# Reading a nanobody interface: the S1 domain of RRP5

The starting design is a nanobody (VHH) that rests all three CDR loops and part of its framework against the S1 motif domain of RRP5, an rRNA biogenesis protein from Arabidopsis thaliana. All structures and changes in binding here come from computation, not measurement.

Target sequence: GDMISGRIRRVEPFGLFIDIDQTGMVGLCHISQLSDDRMENVQARYKAGESVRAKILKLDEEKKRISLGMK

Starting design: DVQLVESGGGLVQAGGSLRLSCAASGFTFSEYFVYWGRQAPGKGREWVSDIQSDDGKKYYASSVKGRFTISRDNAKNTLYLQMNNLKPEDTALYYCVKVDWDAYSPSTVWGQGTQVTVSS

Predicted complex (target, then binder):
């Protein structure tokens, strides 16, 4: 569960793709892992380019996948 | 060759039910994130429901919770959406989306969609 900083690469209906600072890697923050308020419209709350902090929830080195949380 | 083919849409009266199917080819459902979305005329795309690939937990938009049930059949590479107690505001093009959250080259693939029209 390490904390990272990053920038939102893309806002999708299902969550956020986040460019993780200084890594060249992208993580996914699923809508269920966004902040505590029940979020009905991710696109109304977040914009591409916005800086965020997130926690690494899961790292899959074989498939090169990073799951992030923002709760 | 990745394909997603939705079916099961149609015209239904309010209060009715429909069952949507999303047949996948070219990849294995259990290895990727696949979700149901919808888009009403003149509106943005809305996430509706998904099943998490690793733990099988099901998630729903609040507007459909209690009325829609997502399920999948991994042997058939098919995702389902059972829609009960349909309302006119559920009228939309329903589509499934394959999400690859590869850390270096994330991507999405969209189905063509199946139209659901709910009359009052």
């Amino acid at each position: 569960g390490d904390m990272i900083s990053g920038r939102i690469r893309r806002v999708e209906p299902f969550g956020l793709f986040i460019d993780i600072d200084q890594t060249g890697m992208v993580g996914l923050c699923h809508i269920s892992q966004l902040s505590d308020d029940r979020m009905e419209n991710v696109q109304a709350r977040y914009k591409a380019g916005e800086s965020v902090r997130a926690k690494i929830l899961k790292l899959d080195e074989e498939k090169k996948r990073i799951s992030l949380g923002m709760k | 060759d990745v394909q997603l083919v939705e079916s099961g849409g149609g015209l239904v009266q309010a209060g009715g039910s429909l069952r949507l199917s999303c047949a996948a080819s070219g990849f294995t459902f259990s290895e990727y994130f696949v979700y149901w979305g919808r888009q009403a005329p003149g509106k943005g795309r809305e996430w509706v429901s998904d099943i998490q690939s690793d733990d099988g937990k099901k998630y729903y938009a609040s507007s459909v919770k209690g009325r829609f049930t997502i399920s999948r059949d991994n042997a058939k590479n098919t995702l389902y959406l059972q829609m009960n107690n349909l309302k006119p505001e559920d009228t939309a093009l329903y589509y499934c989306v394959k999400v690859d959250w590869d850390a270096y080259s994330p991507s999405t693939v969209w189905g063509q969609g199946t139209q659901v029209t709910v009359s009052s």

Numbering runs sequentially along each chain, not by an antibody scheme. The binder's F33, Y35, W47 and V99 gather around target F14, a loop residue. In CDR3, W101 lies against target L28 and R65, P106 meets target F17 and V26, and A103 forms backbone hydrogen bonds with target V26 and K64. In CDR2, D50 hydrogen-bonds to target H30, and D54 forms a salt bridge with target K58.

Each mutant is built from, and compared with, the current lead, initially this design.

## Mutant 1

Is complex formation favoured or disfavoured by D to R at position 54 with D to T at position 102?

Prediction: Disfavoured. Binder R54 finds a salt bridge with target D60, but puts a positive charge beside target K58, the aspartate's former partner. Position 102 only grazes the target either way, so repulsion is the likelier cause, though the edits are not separated.

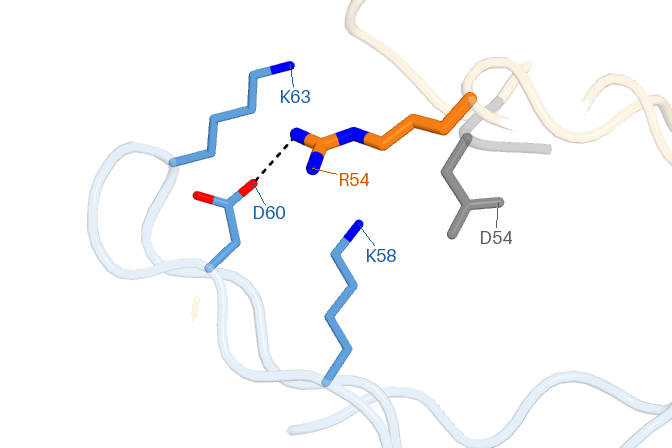
D to R at position 54, with the old side chain gray, the new one orange, and target K58, D60 and K63 blue. Dashes in these pictures mark polar contacts in a single prediction; the discussion ignores those that don't recur across predictions.

## Mutant 2

Y to A at position 59 with Y to H at position 104 would impair recognition of the target. True?

Prediction: Not true; recognition stays about steady. Alanine gives up the packing against target H30 and S32, and histidine only brushes target M25 and K64, where tyrosine rests firmly. Neither tyrosine seems essential, but the current lead stays.

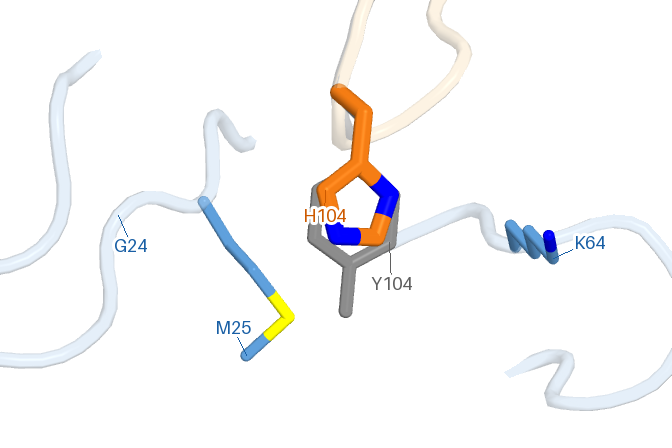
Y to H at position 104, near target G24, M25 and K64.

## Mutant 3

If Y to L at position 59 goes into the binder, is the complex more or less stable?

Prediction: More stable. Leucine touches target H30 and S32 more lightly than tyrosine, while binder T108 gains contact with target F14. A smaller hydrophobic side chain may let the binder settle better, although the contacts do not establish why. This mutant becomes the current lead.

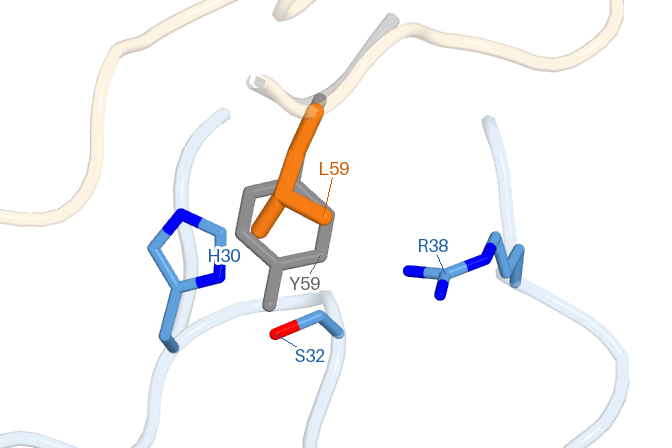
Y to L at position 59, near target H30, S32 and R38.

## Mutant 4

Which label fits Y to F at position 35 with Y to P at position 104: beneficial, detrimental or neutral?

Prediction: Detrimental. Binder F35 still meets target F14. Proline trades packing against target M25 and K64 for a backbone hydrogen bond to target R9. Among other shifts, neighbouring binder A103 loses its backbone bond with target V26, suggesting that proline's rigid ring distorts CDR3.

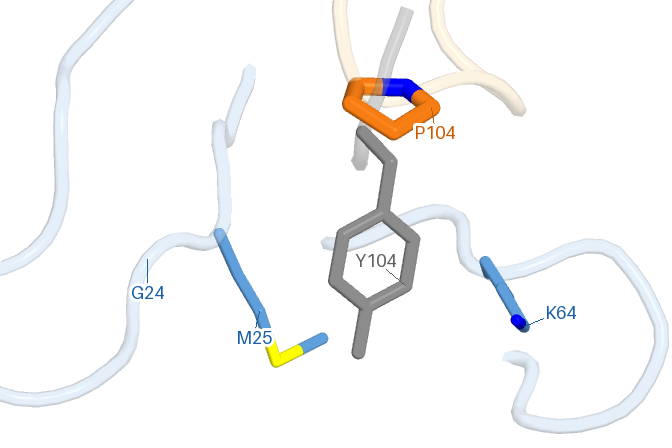
Y to P at position 104, near target G24, M25 and K64.

## Mutant 5

Does Q to Y at position 52 favour or disfavour complex formation?

Prediction: Neither; formation is essentially unaffected. This CDR2 residue exchanges a hydrogen bond to target H30 for ring packing against it, apparently an even trade. The edit is not kept.

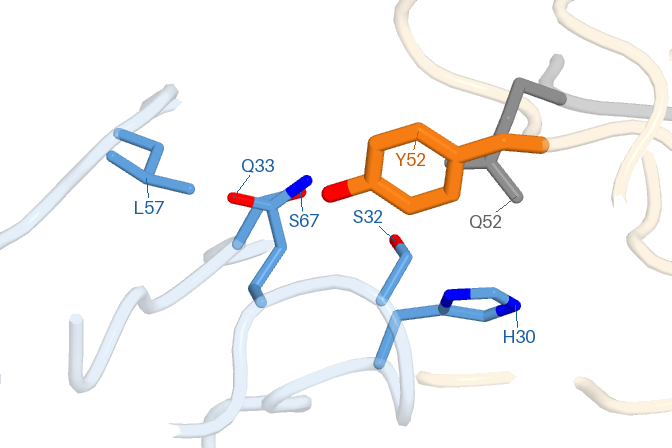
Q to Y at position 52, near target H30, S32 and Q33.

## Mutant 6

V to L at position 99 with D to A at position 102 would impair recognition. True?

Prediction: True, and severely. Leucine reaches target F17 as well as F14, while position 102 remains peripheral. However, binder Q52 loses its bond to target H30, and binder A103 and Y104 lose their packing on target I66 and K64, respectively. The extra bulk may displace CDR3.

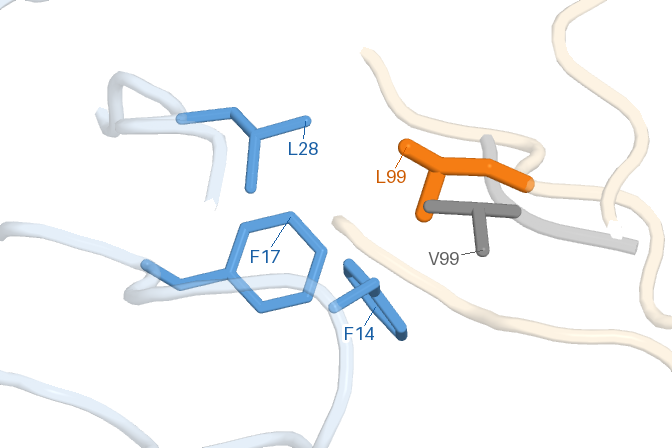
V to L at position 99, near target F14, F17 and L28.

## Mutant 7

With W to F at position 101 and P to H at position 106, is the complex more or less stable?

Prediction: Less stable. Binder F101 keeps target L28 and R65, adding contact with target F17 and a backbone hydrogen bond to R65. Histidine retains target F17 but loses V26. Replacing proline's nonpolar contact with a polar ring may outweigh the gains.

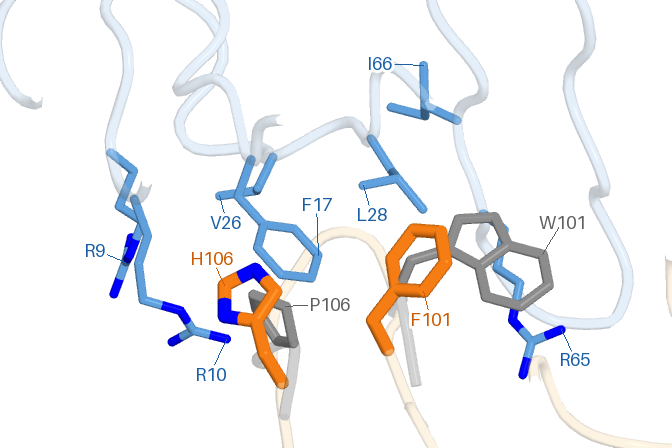
W to F at position 101 and P to H at position 106, near target F17, V26, L28 and R65.

## Mutant 8

Is Q to R at position 52 with L to Y at position 59 beneficial, detrimental or neutral?

Prediction: Detrimental. Arginine lies against target H30 without glutamine's hydrogen bond, and the restored tyrosine presses on target S32. Undoing the earlier leucine gain could be explanation enough, so arginine's share is unclear.

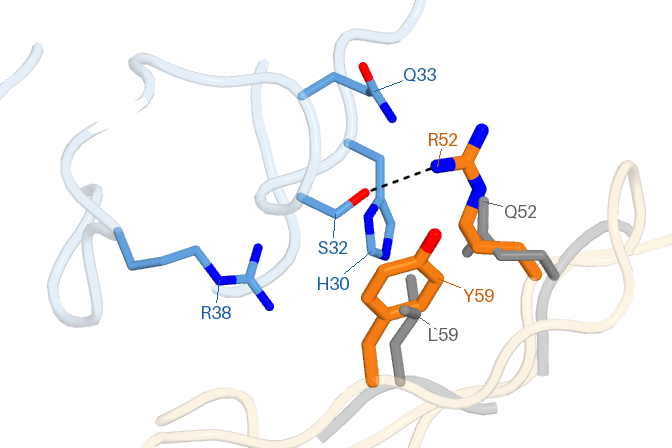
Q to R at position 52 and L to Y at position 59, near target H30 and S32.

## Mutant 9

Is complex formation favoured or disfavoured by V to I at position 99 with D to Y at position 100?

Prediction: Strongly disfavoured. Isoleucine keeps the contact with target F14, while tyrosine loses aspartate's faint contacts with target F17 and R65. These modest changes hardly explain the drop, though crowding at position 99 would also fit mutant 6.

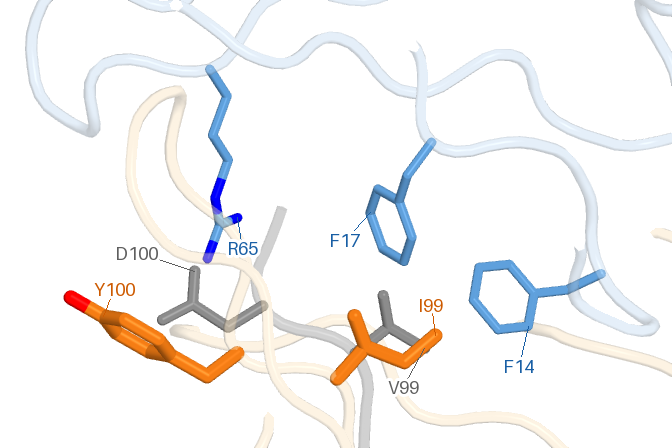
V to I at position 99 and D to Y at position 100, near target F14, F17 and R65.

## Mutant 10

W to Y at position 101 with P to Y at position 106 would impair recognition. True?

Prediction: Not true; recognition improves. Binder Y101 adds target F17 and a backbone hydrogen bond to target R65, as phenylalanine does in mutant 7. Binder Y106 leaves target V26 to lie across R10, E12 and F17 on the target's strands, hydrogen-bonding to E12. That reach plausibly helps, but neither edit is tested alone. Both enter the current lead.

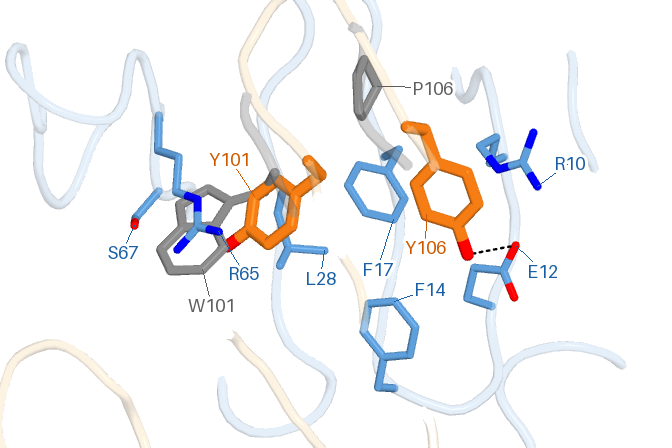
W to Y at position 101 and P to Y at position 106, near target R10, E12, F17 and R65.

## Mutant 11

If the binder takes F to I at position 29 and T to S at position 108, is the complex more or less stable?

Prediction: More stable. Neither position holds a lasting contact with the target, in the current lead or in the mutant, so the contacts leave this gain unexplained. Both edits are carried forward.

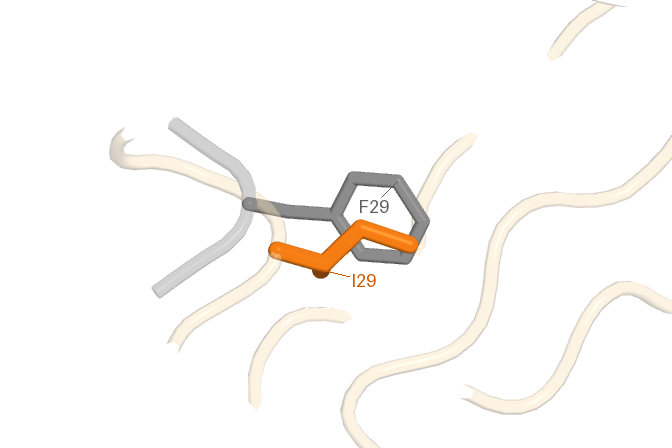
F to I at position 29, with no target residue close enough to draw.

## Mutant 12

Which label suits D to N at position 102 with Y to Q at position 106: beneficial, detrimental or neutral?

Prediction: Highly detrimental. Asparagine preserves the packing against target K64 but removes a negative charge beside it. Glutamine keeps target F17 and reaches R9 and V26, yet gives up R10 and the E12 hydrogen bond. Binder A103 also loses its backbone bond with target V26, so CDR3 may sit less well.

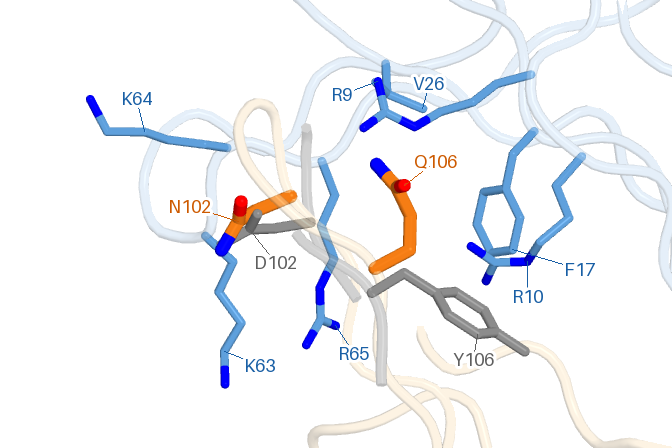
D to N at position 102 and Y to Q at position 106, near target R9, R10, F17 and K64.

## Mutant 13

Does Y to F at position 104 favour or disfavour complex formation?

Prediction: Neither. Both rings rest on target M25, suggesting that the hydroxyl adds little beside this nonpolar side chain. The current lead keeps tyrosine.

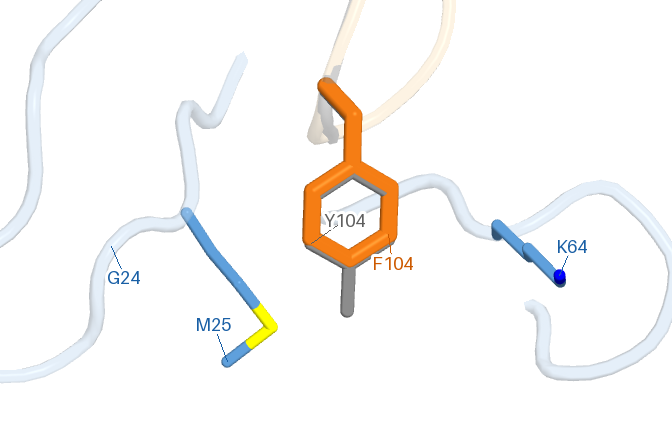
Y to F at position 104, near target G24, M25 and K64.

## Mutant 14

F to V at position 33 with D to N at position 50 would impair recognition. True?

Prediction: True, by a wide margin. Asparagine preserves the hydrogen bond to target H30, but valine loses the CDR1 ring's contact with target F14 and only skims target R65. Lost aromatic packing is the likelier cause, though removing aspartate's charge may contribute.

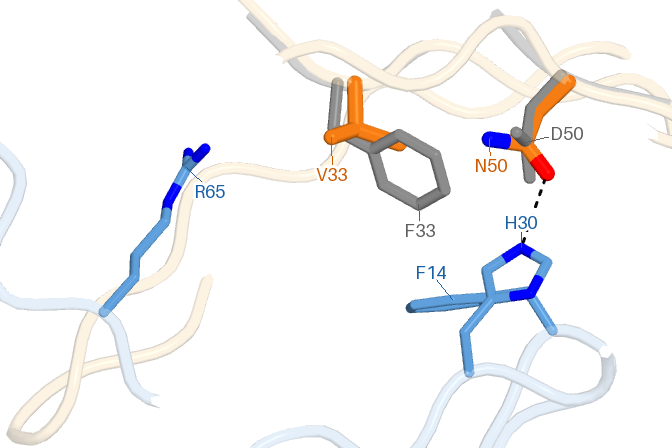
F to V at position 33 and D to N at position 50, near target F14, H30 and R65.

## Mutant 15

With Y to R at position 106, is the complex more or less stable?

Prediction: Far less stable. Arginine holds none of tyrosine's contacts with target R10, E12 and F17. The binder shifts, and its Y101 loses the backbone bond to target R65. This single edit points to the tyrosine's importance, and repulsion from target R10 may add to the loss.

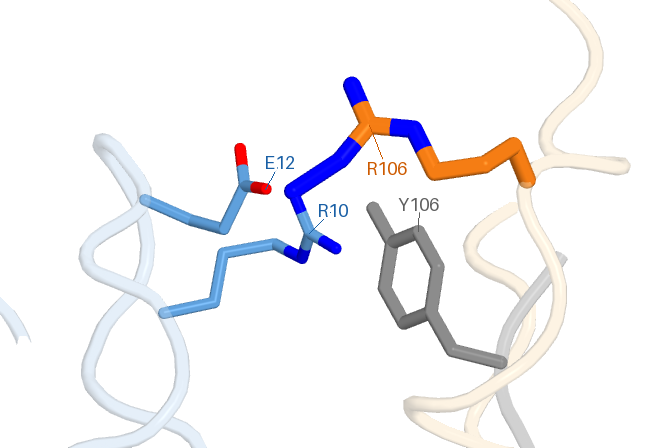
Y to R at position 106, with the old binder laid onto the new pose and target R10 and E12 drawn.

## Mutant 16

Is Y to P at position 101 with D to I at position 102 beneficial, detrimental or neutral?

Prediction: Highly detrimental. Proline loses the packing against target F17, L28 and R65 and the backbone bond to R65, while isoleucine lets go of target K64. The binder moves, and its A103 parts from target V26. Lacking both an aromatic ring and a backbone NH, proline probably suits this stretch poorly.

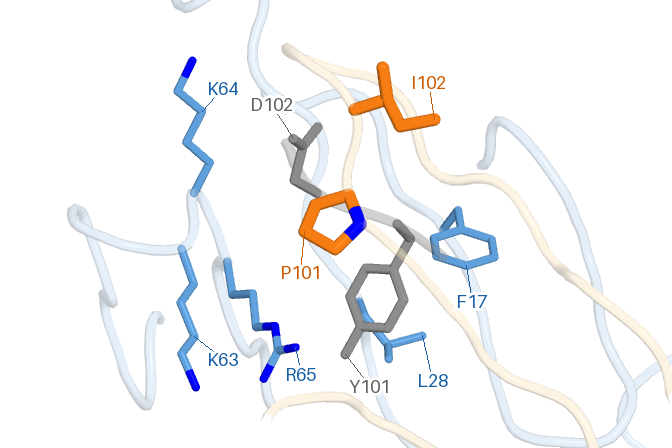
Y to P at position 101 and D to I at position 102, with target F17, L28, K64 and R65.

## What this target wants

The best design is mutant 11, predicted to bind far better than the start. It carries F to I at position 29, Y to L at position 59, W to Y at position 101, P to Y at position 106 and T to S at position 108.

Final design: DVQLVESGGGLVQAGGSLRLSCAASGFTISEYFVYWGRQAPGKGREWVSDIQSDDGKKLYASSVKGRFTISRDNAKNTLYLQMNNLKPEDTALYYCVKVDYDAYSYSSVWGQGTQVTVSS

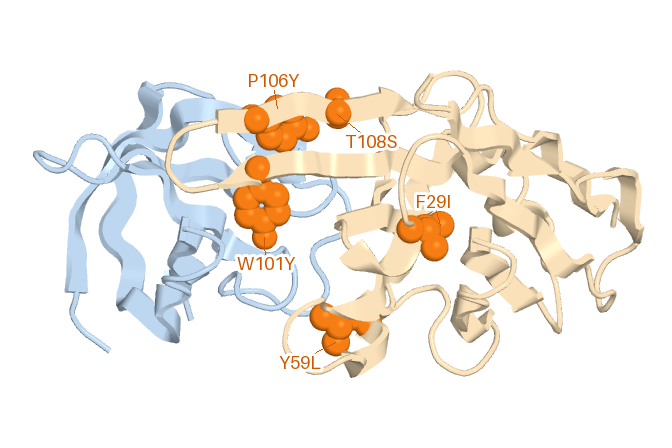
The final complex, with the target pale blue, the binder pale orange and side chains that differ from the start as orange spheres.

The predictions favour surrounding target F14 with aromatic side chains at binder positions 33, 35 and 47 and a compact valine at 99. They favour tyrosines at 101 and 106, which share target F17, the first also reaching target L28 and R65, the second target R10 and E12. Binder A103 supplies backbone pairing with target V26 and K64, while binder D50 and D54 complement target H30 and K58. Leucine is preferred to tyrosine at binder position 59, and positions 52 and 104 allow some variety.

The predictions argue against arginine at binder position 106. On the less certain evidence of paired edits, they also discourage histidine or glutamine there, proline at 101 or 104, extra bulk at 99, a positive charge at 54 and removing the ring at 33.